Scientist: One arginine on the target, the bacterial regulatory protein RecX, meets four residues of our starting nanobody at once. What surrounds it?

The target sequence is MTRKQNQKNQKPNNPKERAVRLLSYRNYTSAELRERLEREDYSLDEIESAIGWLEEIGYLNDQTTAELWVDHRNRFRPTGIYGLKRELEQKGVDAEIIDAVINTPEEDYDLALKLAKTRLERLKNLPTQKQYQRTAGLLQRRGFSWDVINKVLGSLFNSSLDTDL

The starting nanobody, numbered sequentially rather than by an antibody scheme, is QVQLVETGGGSVQAGDSLTLSCAASERFFNAKELGWYRQVPGKEREPVAALNFLLAVINYADSVEGRFTISRDNAKNTMYLRMSSLKPEDTAVYYCAAIRYRGGKISRIYWGQGTQVTVSS

Colleague: All structures and binding effects here are computed estimates, still awaiting experimental confirmation. That helical residue, Arg75, forms a salt bridge with the binder's Glu33, hydrogen bonds to Tyr37 and packs against Pro47 and Ile106, and a fifth residue, Tyr101, also hydrogen bonds to it. Nearby, the binder's CDR2 loop covers the target's Leu68, Trp69, His72 and Phe76.

Scientist: The first candidate combines asparagine 59 to isoleucine in CDR2 with glycine 104 to leucine and isoleucine 106 to phenylalanine in CDR3. What happens?

Colleague: Asn59 hydrogen bonds to the target's His72 and packs against it and Phe76. Gly104 grazes Thr64, Glu67 and Leu68, and Ile106 rests on Arg75. Computed binding drops sharply, with no reliable pose. Lost hydrogen bonding or added bulk could be responsible, but the edits can't be separated.

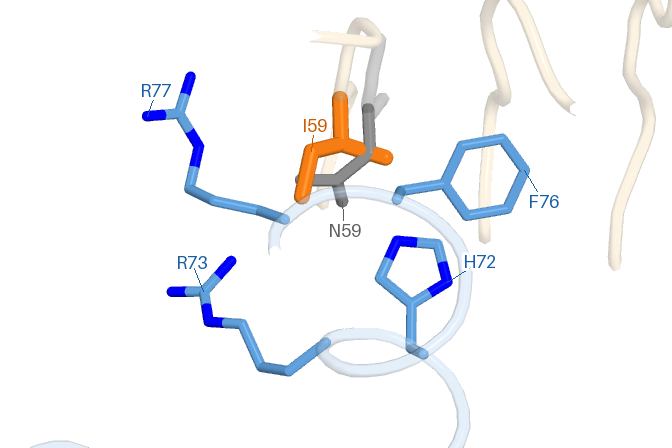
Asparagine 59 to isoleucine, with the old side chain gray, the new one orange and the target's His72, Arg73, Phe76 and Arg77 blue. The close-ups each come from a single predicted structure, whose polar contacts are dashed; the text goes by what most predictions agree on, which may be fewer bonds.

Scientist: What about tyrosine 101 to phenylalanine?

Colleague: This CDR3 tyrosine packs against the target's Leu68 and hydrogen bonds to Asp71 and Arg75. Computed binding goes up, making this the parent, the design that further edits build on. Phe101 keeps the packing without either hydrogen bond. Perhaps those bonds never repay the cost of pulling the hydroxyl out of water.

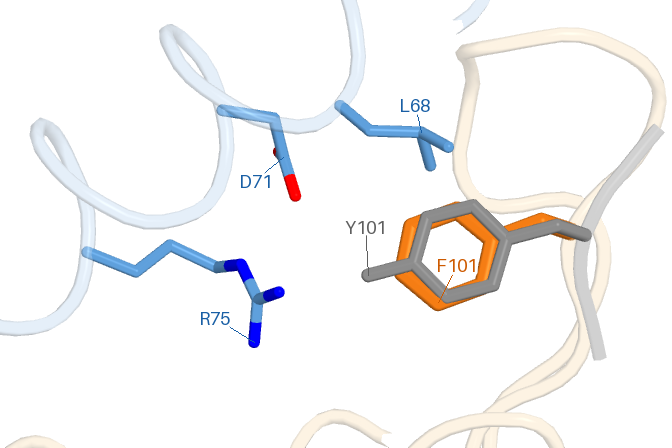
Tyrosine 101 to phenylalanine, beside the target's Leu68, Asp71 and Arg75.

Scientist: And leucine 55 to tyrosine, in CDR2?

Colleague: Leu55 lies against the target's Leu68 and Trp69. The edit sends computed binding far down, and no dependable pose emerges. That hydrophobic patch probably fits leucine too closely to accept a longer ring with a polar tip.

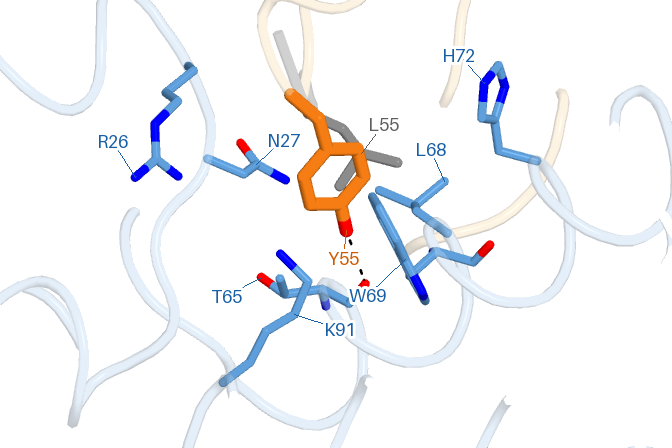
Leucine 55 to tyrosine, among target residues including Leu68, Trp69 and His72.

Scientist: Next door, how does alanine 56 to valine fare?

Colleague: Ala56 touches Arg26 in a target loop. Computed binding goes down. Valine still touches Arg26, while the salt bridge to the target's Arg77 passes from the binder's Glu65 to Asp62. The branched side chain may nudge the binder out of position.

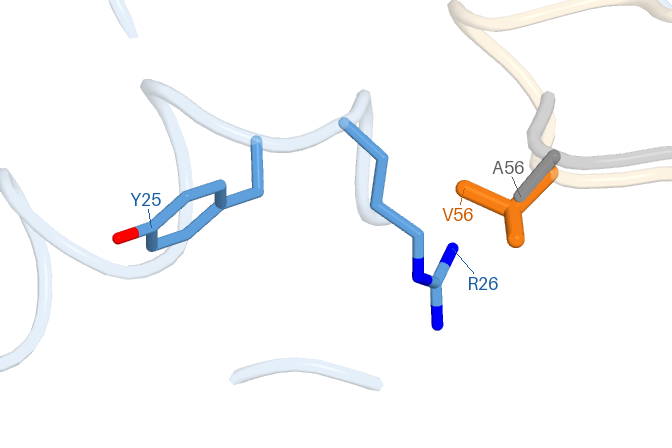
Alanine 56 to valine, near the target's Tyr25 and Arg26.

Scientist: What does glycine 103 to leucine do in CDR3?

Colleague: Gly103 only brushes the target's Thr64 and Leu68. Computed binding falls steeply. Leucine finds no lasting contact, and although the binder's Ser63 gains one with Arg122, Gly104 loses its backbone hydrogen bond to Glu67 and Ile106 leaves Asp71. The loop may need a shape that glycine adopts most easily.

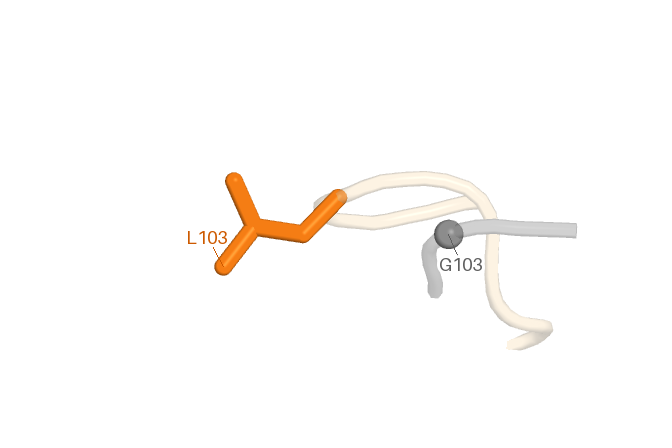
Glycine 103 to leucine, with the old binder laid onto the new pose and no target residue close enough to draw.

Scientist: Suppose we change asparagine 52 to histidine.

Colleague: In CDR2, Asn52 just reaches the target's His72. Computed binding rises, so this becomes the parent. His52 packs against His72, and better filling of that space plausibly outweighs the contacts lost elsewhere: the binder's Glu33 with His72, Tyr37 with Phe76, and Val57 with Trp69.

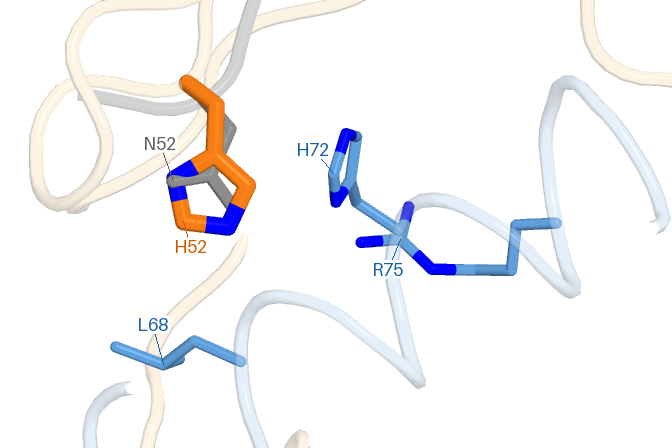
Asparagine 52 to histidine, beside the target's Leu68, His72 and Arg75.

Scientist: How about alanine 56 to glycine?

Colleague: Ala56 still rests on the target's Arg26. Computed binding stays about level, and the parent stands. Glycine hardly reaches Arg26, suggesting that the methyl adds little. Given the valine result, staying small seems to matter more than touching.

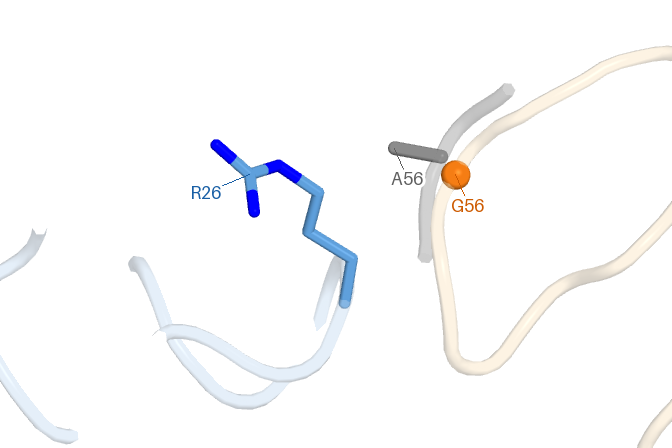
Alanine 56 to glycine, next to the target's Arg26.

Scientist: And isoleucine 109 to threonine?

Colleague: Ile109, in CDR3, has no consistent target contact. Computed binding is essentially unchanged, so the edit isn't kept. Threonine makes no contact either, which probably explains the tolerance. The salt bridge from the binder's Glu65 to Arg77 disappears at no evident cost.

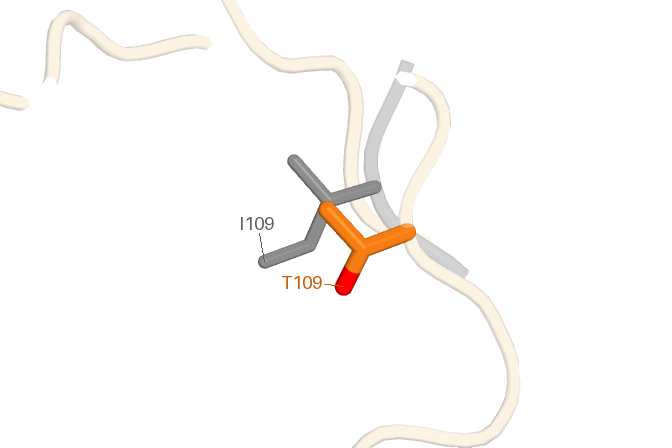
Isoleucine 109 to threonine, with no target residue close enough to draw.

Scientist: Take glycine 103 to valine, glycine 104 to tyrosine and isoleucine 106 to proline together.

Colleague: Gly103 skims the target's Thr64 and Leu68, Gly104's backbone hydrogen bonds to Glu67, and Ile106 packs against Asp71 and Arg75. Computed binding goes down a long way, leaving no trustworthy pose. Replacing two flexible glycines and adding a rigid proline likely reshapes CDR3, though no single edit can be blamed.

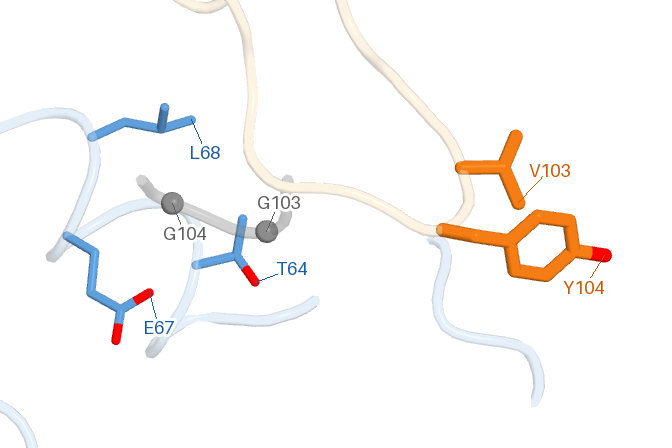
Glycine 104 to tyrosine and glycine 103 to valine, laid onto the earlier design's pose near the target's Thr64, Glu67 and Leu68.

Scientist: What comes of lysine 105 to arginine?

Colleague: Lys105, in the same loop, makes only glancing contact with the target's Glu67. Computed binding holds steady, and lysine stays. Arginine keeps the charge but finds no lasting partner, so this side chain seems peripheral.

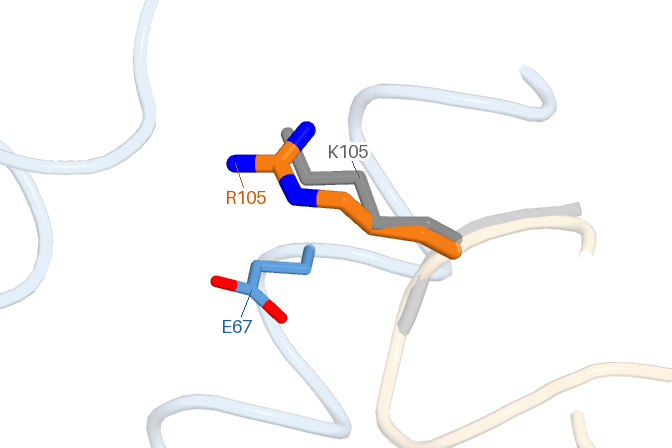
Lysine 105 to arginine, near the target's Glu67.

Scientist: And glycine 103 to aspartate?

Colleague: The glycine sits lightly against the target's Thr64 and Leu68. Here computed binding plunges. Aspartate grazes Thr64 and Glu67, and the binder's Glu65 loses its bridge to Arg77. Repulsion from Glu67 could contribute, but uncharged leucine also costs heavily, so the loss of glycine is the likelier shared cause.

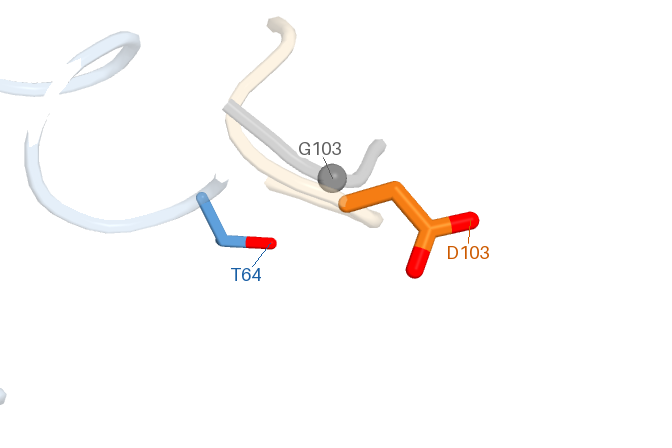
Glycine 103 to aspartate, near the target's Thr64.

Scientist: In CDR2, what follows from leucine 54 to tryptophan?

Colleague: Leu54 shares a backbone hydrogen bond with the target's Asn27 and packs against Asn27 and Leu68. A large fall in computed binding follows, with no convincing pose. Tryptophan is probably too big to sit between that loop and helix while keeping the backbones paired.

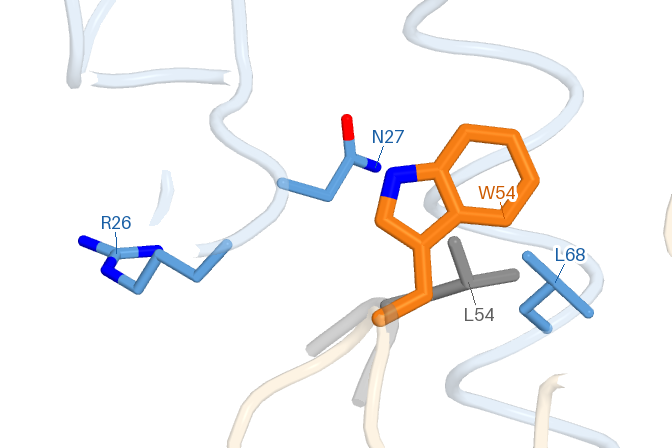
Leucine 54 to tryptophan, beside the target's Arg26, Asn27 and Leu68.

Scientist: What about phenylalanine 101 to glycine?

Colleague: Phe101 covers the target's Leu68. Computed binding goes far down, and the complex has no well-defined pose. Since phenylalanine improves on tyrosine, the ring appears to be the useful part, supplying hydrophobic contact and perhaps bracing CDR3.

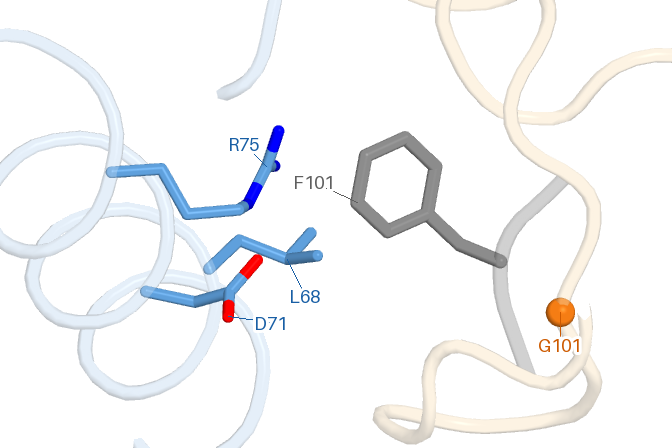
Phenylalanine 101 to glycine, beside the target's Leu68, Asp71 and Arg75.

Scientist: And phenylalanine 53 to leucine?

Colleague: This CDR2 ring only skims the target's Tyr25 and Arg26. Computed binding declines. Leucine skims the same pair, so the contacts don't explain the loss.

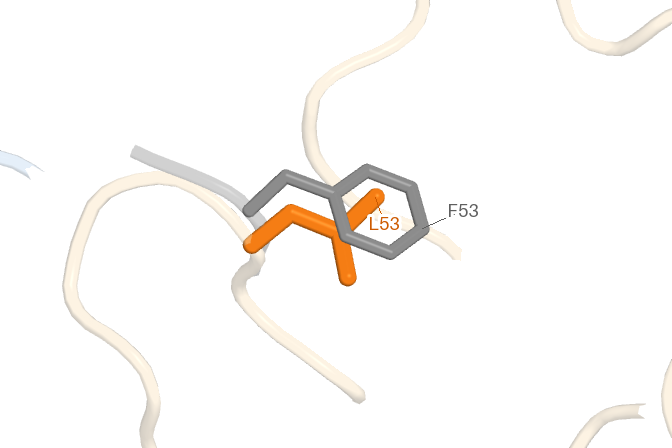
Phenylalanine 53 to leucine, with no target residue close enough to draw.

Scientist: Consider lysine 32 to glutamine in CDR1, with arginine 100 to phenylalanine and arginine 108 to aspartate in CDR3.

Colleague: None of the three holds a steady target contact. Computed binding goes up, and this candidate becomes the parent. The replacements make no steady contacts either, and the binder's Glu65 loses its bridge to Arg77. Removing three positive charges and adding a negative one may ease repulsion from this arginine-rich site, but contacts don't show the cause, and no edit can take individual credit.

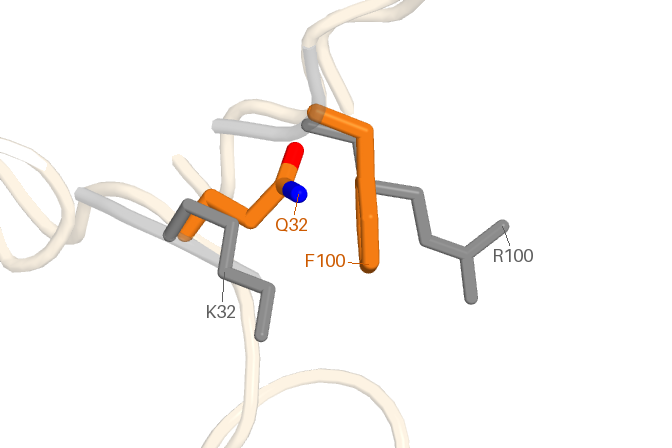
Lysine 32 to glutamine and arginine 100 to phenylalanine, with no target residue close enough to draw.

Scientist: Which design comes out best overall?

Colleague: That last one, carrying Gln32, His52, Phe100, Phe101 and Asp108. Its computed binding is far above the start's, and its interface is predicted with confidence.

Its sequence is QVQLVETGGGSVQAGDSLTLSCAASERFFNAQELGWYRQVPGKEREPVAALHFLLAVINYADSVEGRFTISRDNAKNTMYLRMSSLKPEDTAVYYCAAIFFRGGKISDIYWGQGTQVTVSS

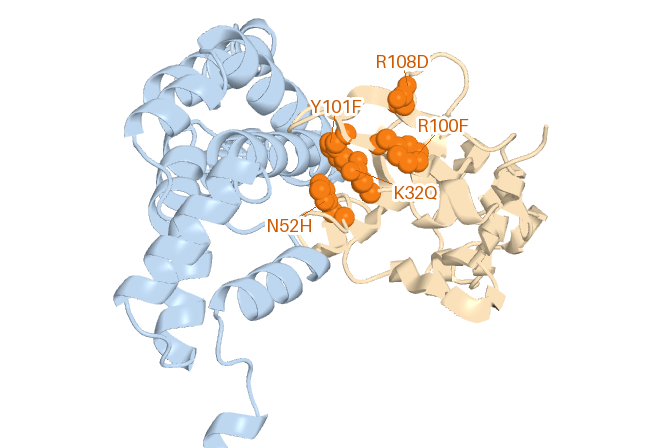
The whole final complex, with the target pale blue, the binder pale orange and side chains that differ from the start as orange spheres.

Scientist: So what does this target want from a binder?

Colleague: The predictions favor closely fitted hydrophobic side chains around the target's Leu68: leucines at binder positions 54 and 55, and phenylalanine at 101. Leu55 also covers Trp69 and His72, while Pro47, Ala50 and Asn59 meet Phe76. Polar links surround that core: the binder's Glu33 and Tyr37 to Arg75, Asp62 to Arg142, and the backbones of Leu54 and Gly104 to Asn27 and Glu67. Ile106 also rests on Arg75, though several of these residues are never varied alone.

They also favor phenylalanine at 53, a small residue at 56, glycine at 103, possibly less positive charge, and histidine at 52, although its packing on His72 isn't among the final design's main contacts. Positions 105 and 109 tolerate the edits tried. What the predictions argue against is large aromatic rings at 54 or 55, removing the ring at 101, and adding a side chain at 103.